Researcher: The target is the ribonuclease P protein component from Spirochaetales: MKKSLTKKEILRKQSDLKRIFASGKSFKCRGAKILFLPNFLIYNRFAVTLVRKYGNSVERNYSKRILREIYRTQKELISAPYDVVIVLYPGDYSFQDRYEQFNKLLRRANLV

The starting minibinder is: EEEEMTEYEATDDPEILRLQRQLAIAIENQGRDSPEADRLAAQLRALGVEAIIEDDDGNVYLLMKKQ

Predicted complex (target, then binder):
Amino acid sequence: MKKSLTKKEILRKQSDLKRIFASGKSFKCRGAKILFLPNFLIYNRFAVTLVRKYGNSVERNYSKRILREIYRTQKELISAPYDVVIVLYPGDYSFQDRYEQFNKLLRRANLV
Amino acid sequence: EEEEMTEYEATDDPEILRLQRQLAIAIENQGRDSPEADRLAAQLRALGVEAIIEDDDGNVYLLMKKQ
């Protein structure tokens, strides 16, 4: 059963994203990076982002949709309230590849 | 592969924003690996831009390494 993402769970304010990029802890794997910071709320917030030299609009939108789907199915497993940002790097990555990247980063960050 | 702590500072410098917009057009028209995209990305890096991040809504963050 899939869980929806509500507006409050989505990181959209530039000030919030800038804070995470400035002060967040990070880990990298091939194809992706995670940044995260405690938010002191009662829920996690999420953003999928891409490096600028990523691809055209079709490639960017597809990749964002895939990561949102992956997060939505796993968000209840993420421990303690955090702001989480995933940065995607380009590559010929399938849905399964992105799923594995996301899970590897969560484990390295001790968020699951 | 190891834990990496990178501190970034965001910039709204108009020249960097202009170059970023040109890069976006080059990627759209010619591709991510095109010579024009490479040239513009190199110019941005030479100006100190460490990363260029696009969020879900299409907002762009121009990140400089903190001194």
């Amino acid at each position: 059963m899939k869980k929806s993402l509500t507006k409050k769970e989505i990181l959209r304010k530039q000030s919030d994203l800038k804070r995470i990029f400035a002060s967040g802890k990070s880990f990298k794997c091939r194809g992706a990076k995670i940044l995260f910071l405690p938010n002191f709320l009662i829920y996690n917030r999420f953003a999928v982002t891409l490096v600028r030299k990523y691809g055209n609009s079709v490639e960017r939108n597809y990749s964002k949709r895939i990561l949102r789907e992956i997060y939505r199915t796993q968000k209840e497993l993420i421990s303690a309230p955090y702001d989480v940002v995933i940065v995607l790097y380009p590559g010929d990555y399938s849905f399964q590849d992105r799923y594995e990247q996301f899970n590897k980063l969560l484990r390295r960050a001790n968020l699951v | 592969e190891e834990e990496e702590m990178t501190e970034y500072e965001a910039t709204d410098d108009p020249e960097i924003l202009r170059l970023q917009r040109q890069l976006a057009i080059a990627i759209e028209n010619q591709g991510r690996d095109s010579p024009e995209a490479d040239r513009l990305a190199a110019q941005l890096r030479a100006l100190g831009v460490e990363a260029i991040i696009e969020d879900d809504d299409g907002n762009v963050y121009l990140l400089m390494k903190k001194q």

Modeller: All structures and outcomes here are computed predictions, not laboratory measurements.

Researcher: What does E4S do, in the binder's N-terminal loop?

Modeller: Predicted affinity is about the same, so the starting design stays. Serine still hydrogen-bonds to target S26, though the backbone pairing there is lost. The glutamate seems dispensable.

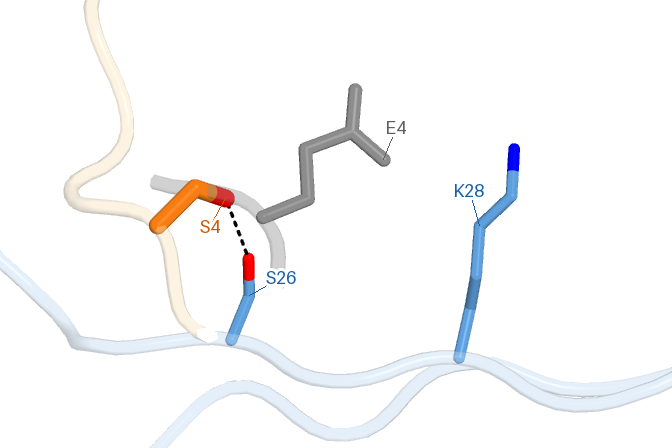
E4S beside target S26 and K28, with the old side chain gray, the new one orange and target residues blue. The close-ups each come from a single predicted structure, whose polar contacts are dashed; the discussion ignores those that don't recur across predictions.

Researcher: And D38E in helix 2, with D55I in strand 1?

Modeller: This mutant is predicted to bind far worse. Binder D38 originally forms a salt bridge with target K53, and binder D55 rests against target L17. With a longer acid and a branched hydrophobe in their places, the model cannot position the binder reliably, and neither mutation can be blamed alone.

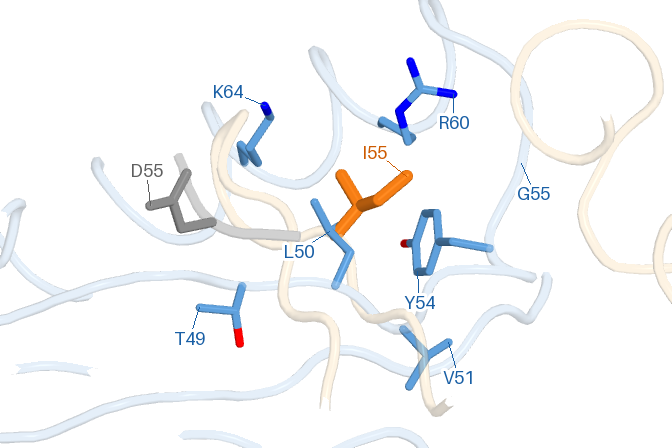
D55I laid onto the earlier pose, near target T49, L50, V51, R60 and K64.

Researcher: What about I52D in strand 1, with D56E in the following loop?

Modeller: Binding is less likely, by the model. In the starting design, I52 pairs backbones with target R52 and lies against it, while D56 pairs with target V48 and makes a salt bridge to R68. The mutant's placement is uncertain. Aspartate's poor fit to strands or glutamate's extra length might disturb the pairing.

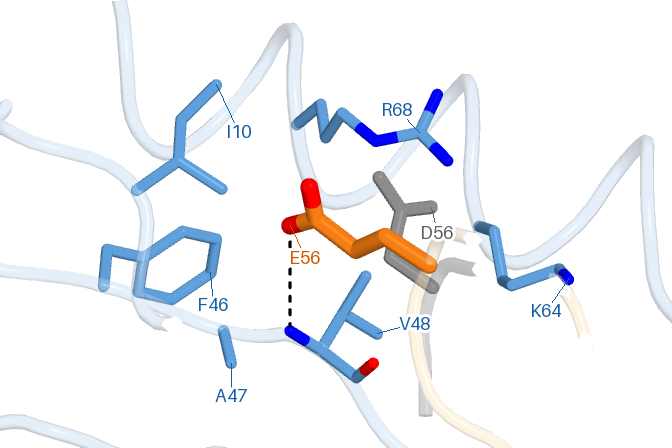
D56E among target V48, K64 and R68.

Researcher: How does A41P fare, in helix 2?

Modeller: It is predicted to bind better and becomes the best design so far. Alanine only grazes target K53, whereas the proline ring sits against target R52. The binder also shifts, its E3 forming a salt bridge with target R108 and its M5 reaching target F27, so the benefit may be indirect.

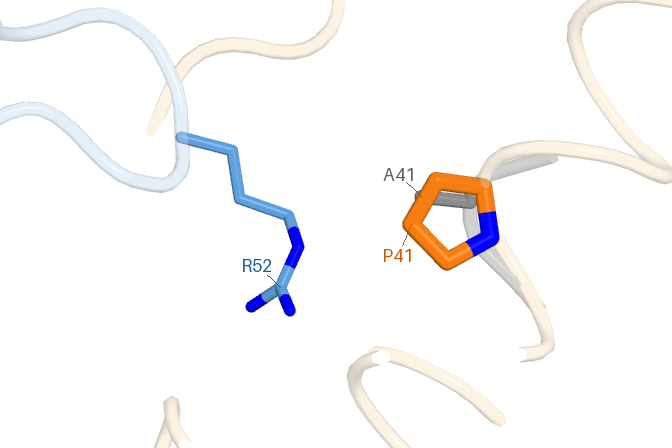
A41P beside target R52, with the old binder laid onto the new pose.

Researcher: With that proline in place, what does T6H do in the N-terminal loop?

Modeller: Predicted affinity drops. Both residues pair backbones with target S26, and histidine adds further hydrogen bonding there. Binder D55 loses touch with target L17, but the contacts offer no clear explanation.

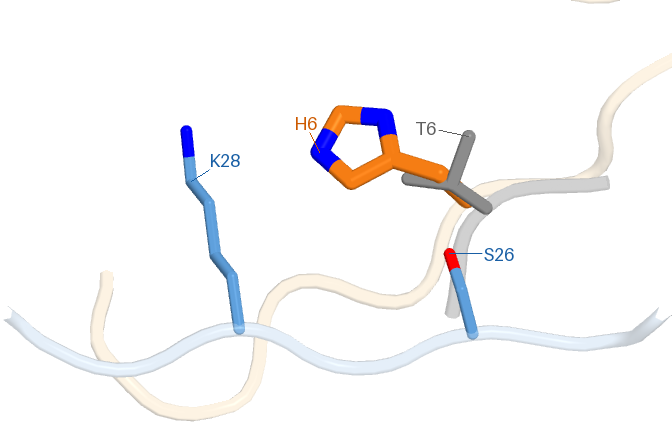
T6H near target S26 and K28.

Researcher: And E2M with E7D, in the same loop?

Modeller: The pair is predicted to bind worse. Binder E2 brushes target K28 and R108, and binder E7 brushes target G24 and K25; neither replacement holds a lasting contact. Removing an acid near basic residues may weaken long-range attraction, though the mutations are not separated.

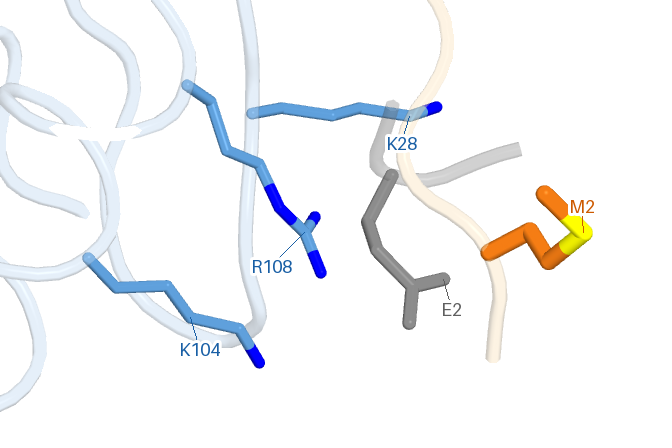
E2M with target K28, K104 and R108.

Researcher: What about P41A, together with A51E in strand 1?

Modeller: This mutant is more likely to bind, by the model, and becomes the best design so far. The restored alanine keeps the contact with target R52. Where binder A51 hardly reaches target Y89, glutamate lies against V51 and Y89 and hydrogen-bonds to the tyrosine. Since position 41 has reverted, A51E alone accounts for the gain over the start, probably because its methylenes supply packing and its carboxylate suits the tyrosine hydroxyl.

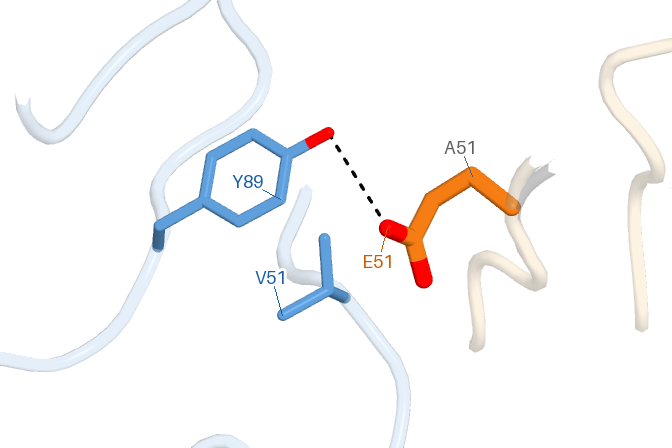
A51E beside target V51 and Y89.

Researcher: From there, what about Q20D in helix 1 and R32K in the loop after it?

Modeller: Predicted affinity is lower. Binder Q20 has no stable partner, while aspartate forms a salt bridge with target R52. Position 32 leaves target R52 and R60 for K53, Y54 and P90. The binder shifts and its T6 loses backbone pairing with target S26, which may outweigh the gains.

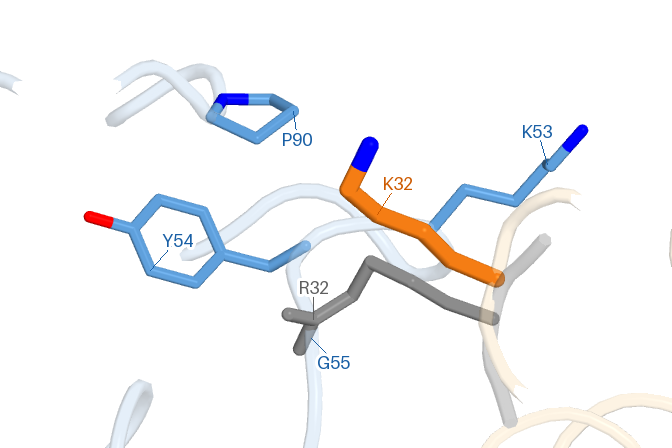
R32K near target K53, Y54 and P90, with the old binder laid onto the new pose.

Researcher: And Q20D with M5H, in the N-terminal loop?

Modeller: The model makes binding less likely. The salt bridge to target R52 appears again, as does a shift. Methionine lies across target K25 and F27, but histidine keeps only K25, and binder Y8 loses its hydrogen bond to target K33. Either mutation could be responsible.

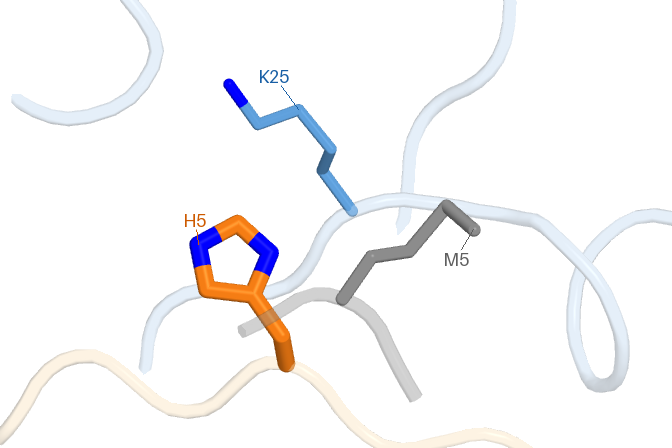
M5H beside target K25, with the old binder laid onto the new pose.

Researcher: What happens with E51L and D56Y, in strand 1 and its following loop?

Modeller: Together they are predicted to bind worse. Leucine still touches target V51 and Y89 but cannot supply the hydrogen bond. Tyrosine trades the aspartate's salt bridge with target K64 for packing against R12 and R68, and binder E54 loses its bridge to target R52. Packing seems a poor substitute for these polar links.

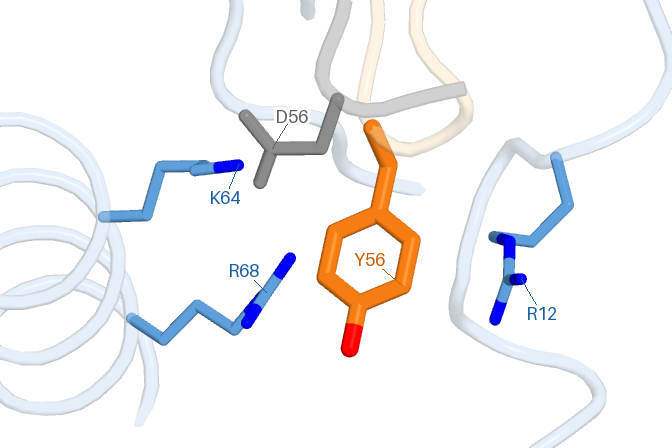
D56Y among target R12, K64 and R68, with the old binder laid onto the new pose.

Researcher: How about the loop mutations T6H and E7T together?

Modeller: They lower predicted affinity. Position 6 still pairs with target S26, and position 7 still skims target G24, so the contacts leave this unexplained. It agrees with the earlier result for T6H alone.

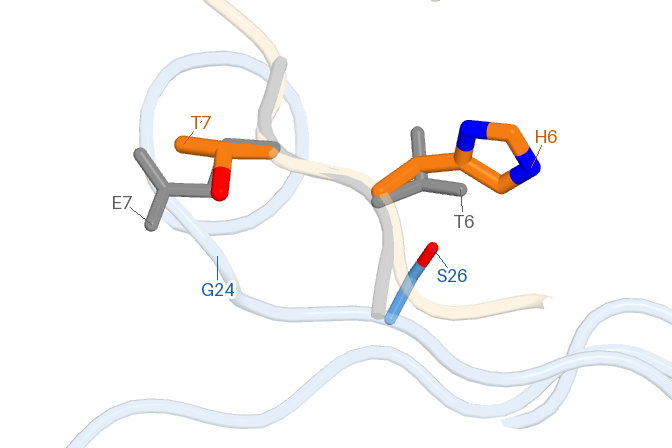
T6H and E7T near target G24 and S26.

Researcher: What does Q20D do by itself?

Modeller: It is predicted to bind worse, despite its new salt bridge with target R52. As in both combinations containing it, the binder shifts, and its T6 and Y8 lose their contacts with target S26. Reaching that arginine may pull the N-terminal loop out of place.

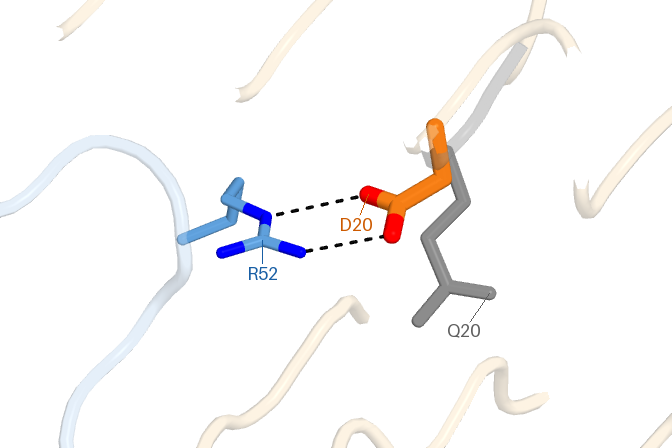
Q20D beside target R52, with the old binder laid onto the new pose.

Researcher: And L23M, also in helix 1?

Modeller: Predicted binding is essentially unchanged, so leucine stays. The flexible methionine settles against target R52, which leucine only grazes, but binder A41 loses its contact with that arginine. The changes may cancel.

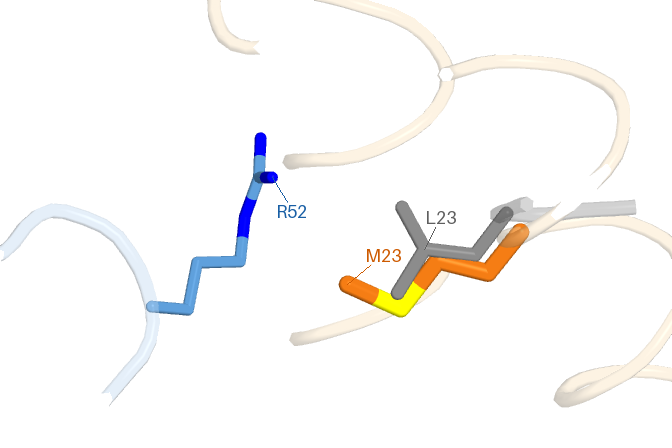
L23M next to target R52.

Researcher: What about E7T with R32K?

Modeller: That mutant is less likely to bind, by the model. Threonine stays at the fringe of target G24. Lysine, like arginine, makes a backbone hydrogen bond with target R52 and sits near the similarly charged R60, but it lacks arginine's packing against R60. That loss may matter, though R32K is not isolated.

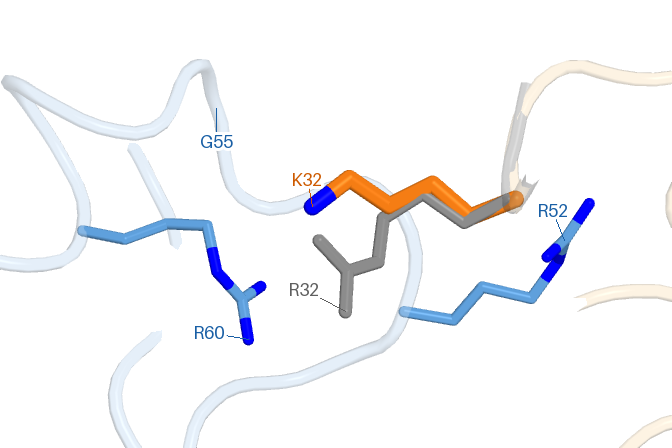
R32K with target R52, G55 and R60.

Researcher: How does E4H fare, in the N-terminal loop?

Modeller: Predicted affinity holds about level, and the mutation is not kept. Either residue makes only glancing contact with target S26 and F27. As with serine, the side chain here seems to matter little.

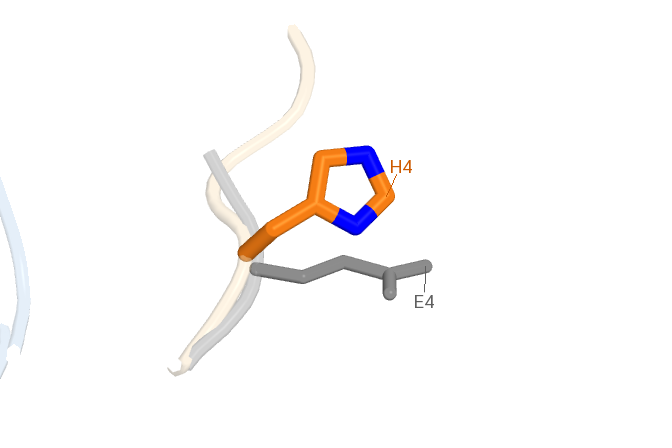
E4H, with no target residue close enough to be drawn.

Researcher: And M5H alone?

Modeller: It is predicted to bind worse. Histidine touches target K25 and F27 just as methionine does, so no lost contact explains it. A flexible, nonpolar chain may fit the lysine stem and phenyl ring better than a polar ring can.

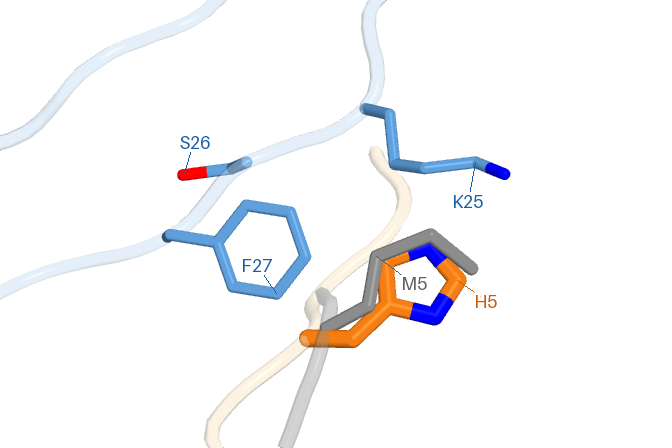
M5H beside target K25, S26 and F27.

Researcher: Which design is best overall?

Modeller: The starting design with only A51E, which is predicted to bind far better than the start: EEEEMTEYEATDDPEILRLQRQLAIAIENQGRDSPEADRLAAQLRALGVEEIIEDDDGNVYLLMKKQ

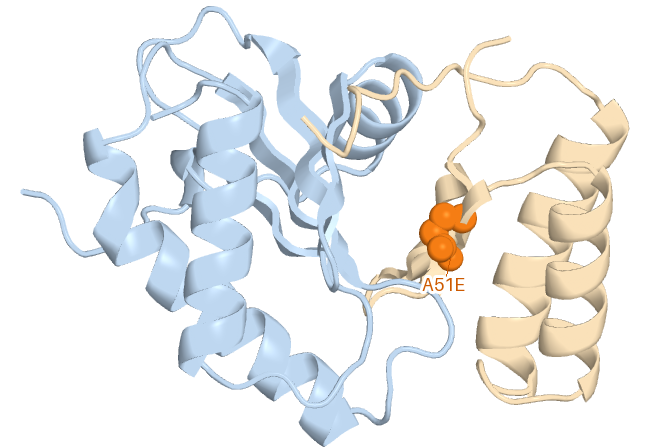
The final complex, with the target pale blue, the binder pale orange and the A51E side chain as orange spheres.

Researcher: So what does this target want from a binder?

Modeller: The predictions favor a binder strand whose I52 and E54 pair backbones with target R52 and L50, with glutamate at 51 to both touch and hydrogen-bond target Y89. Binder acids meet the basic surface: D33 and D38 at target K53, D38 and E54 at R52, E50 at K33, and D56 at K64. The binder's hydrophobic and aromatic I53, Y61 and L63 cover target F21, although no mutant tests them.

In the binder's N-terminal loop, the predictions favor methionine at 5 against target K25 and F27, and threonine at 6 beside target S26, while position 4 is tolerant. They disfavor histidine at 5 or 6, and aspartate at 20, whose salt bridge comes with a displaced binder. Changes at 2, 7, 32, 38, 52, 55 and 56, and leucine at 51, also call for caution, though those lower predicted affinity in paired mutants and are untested alone.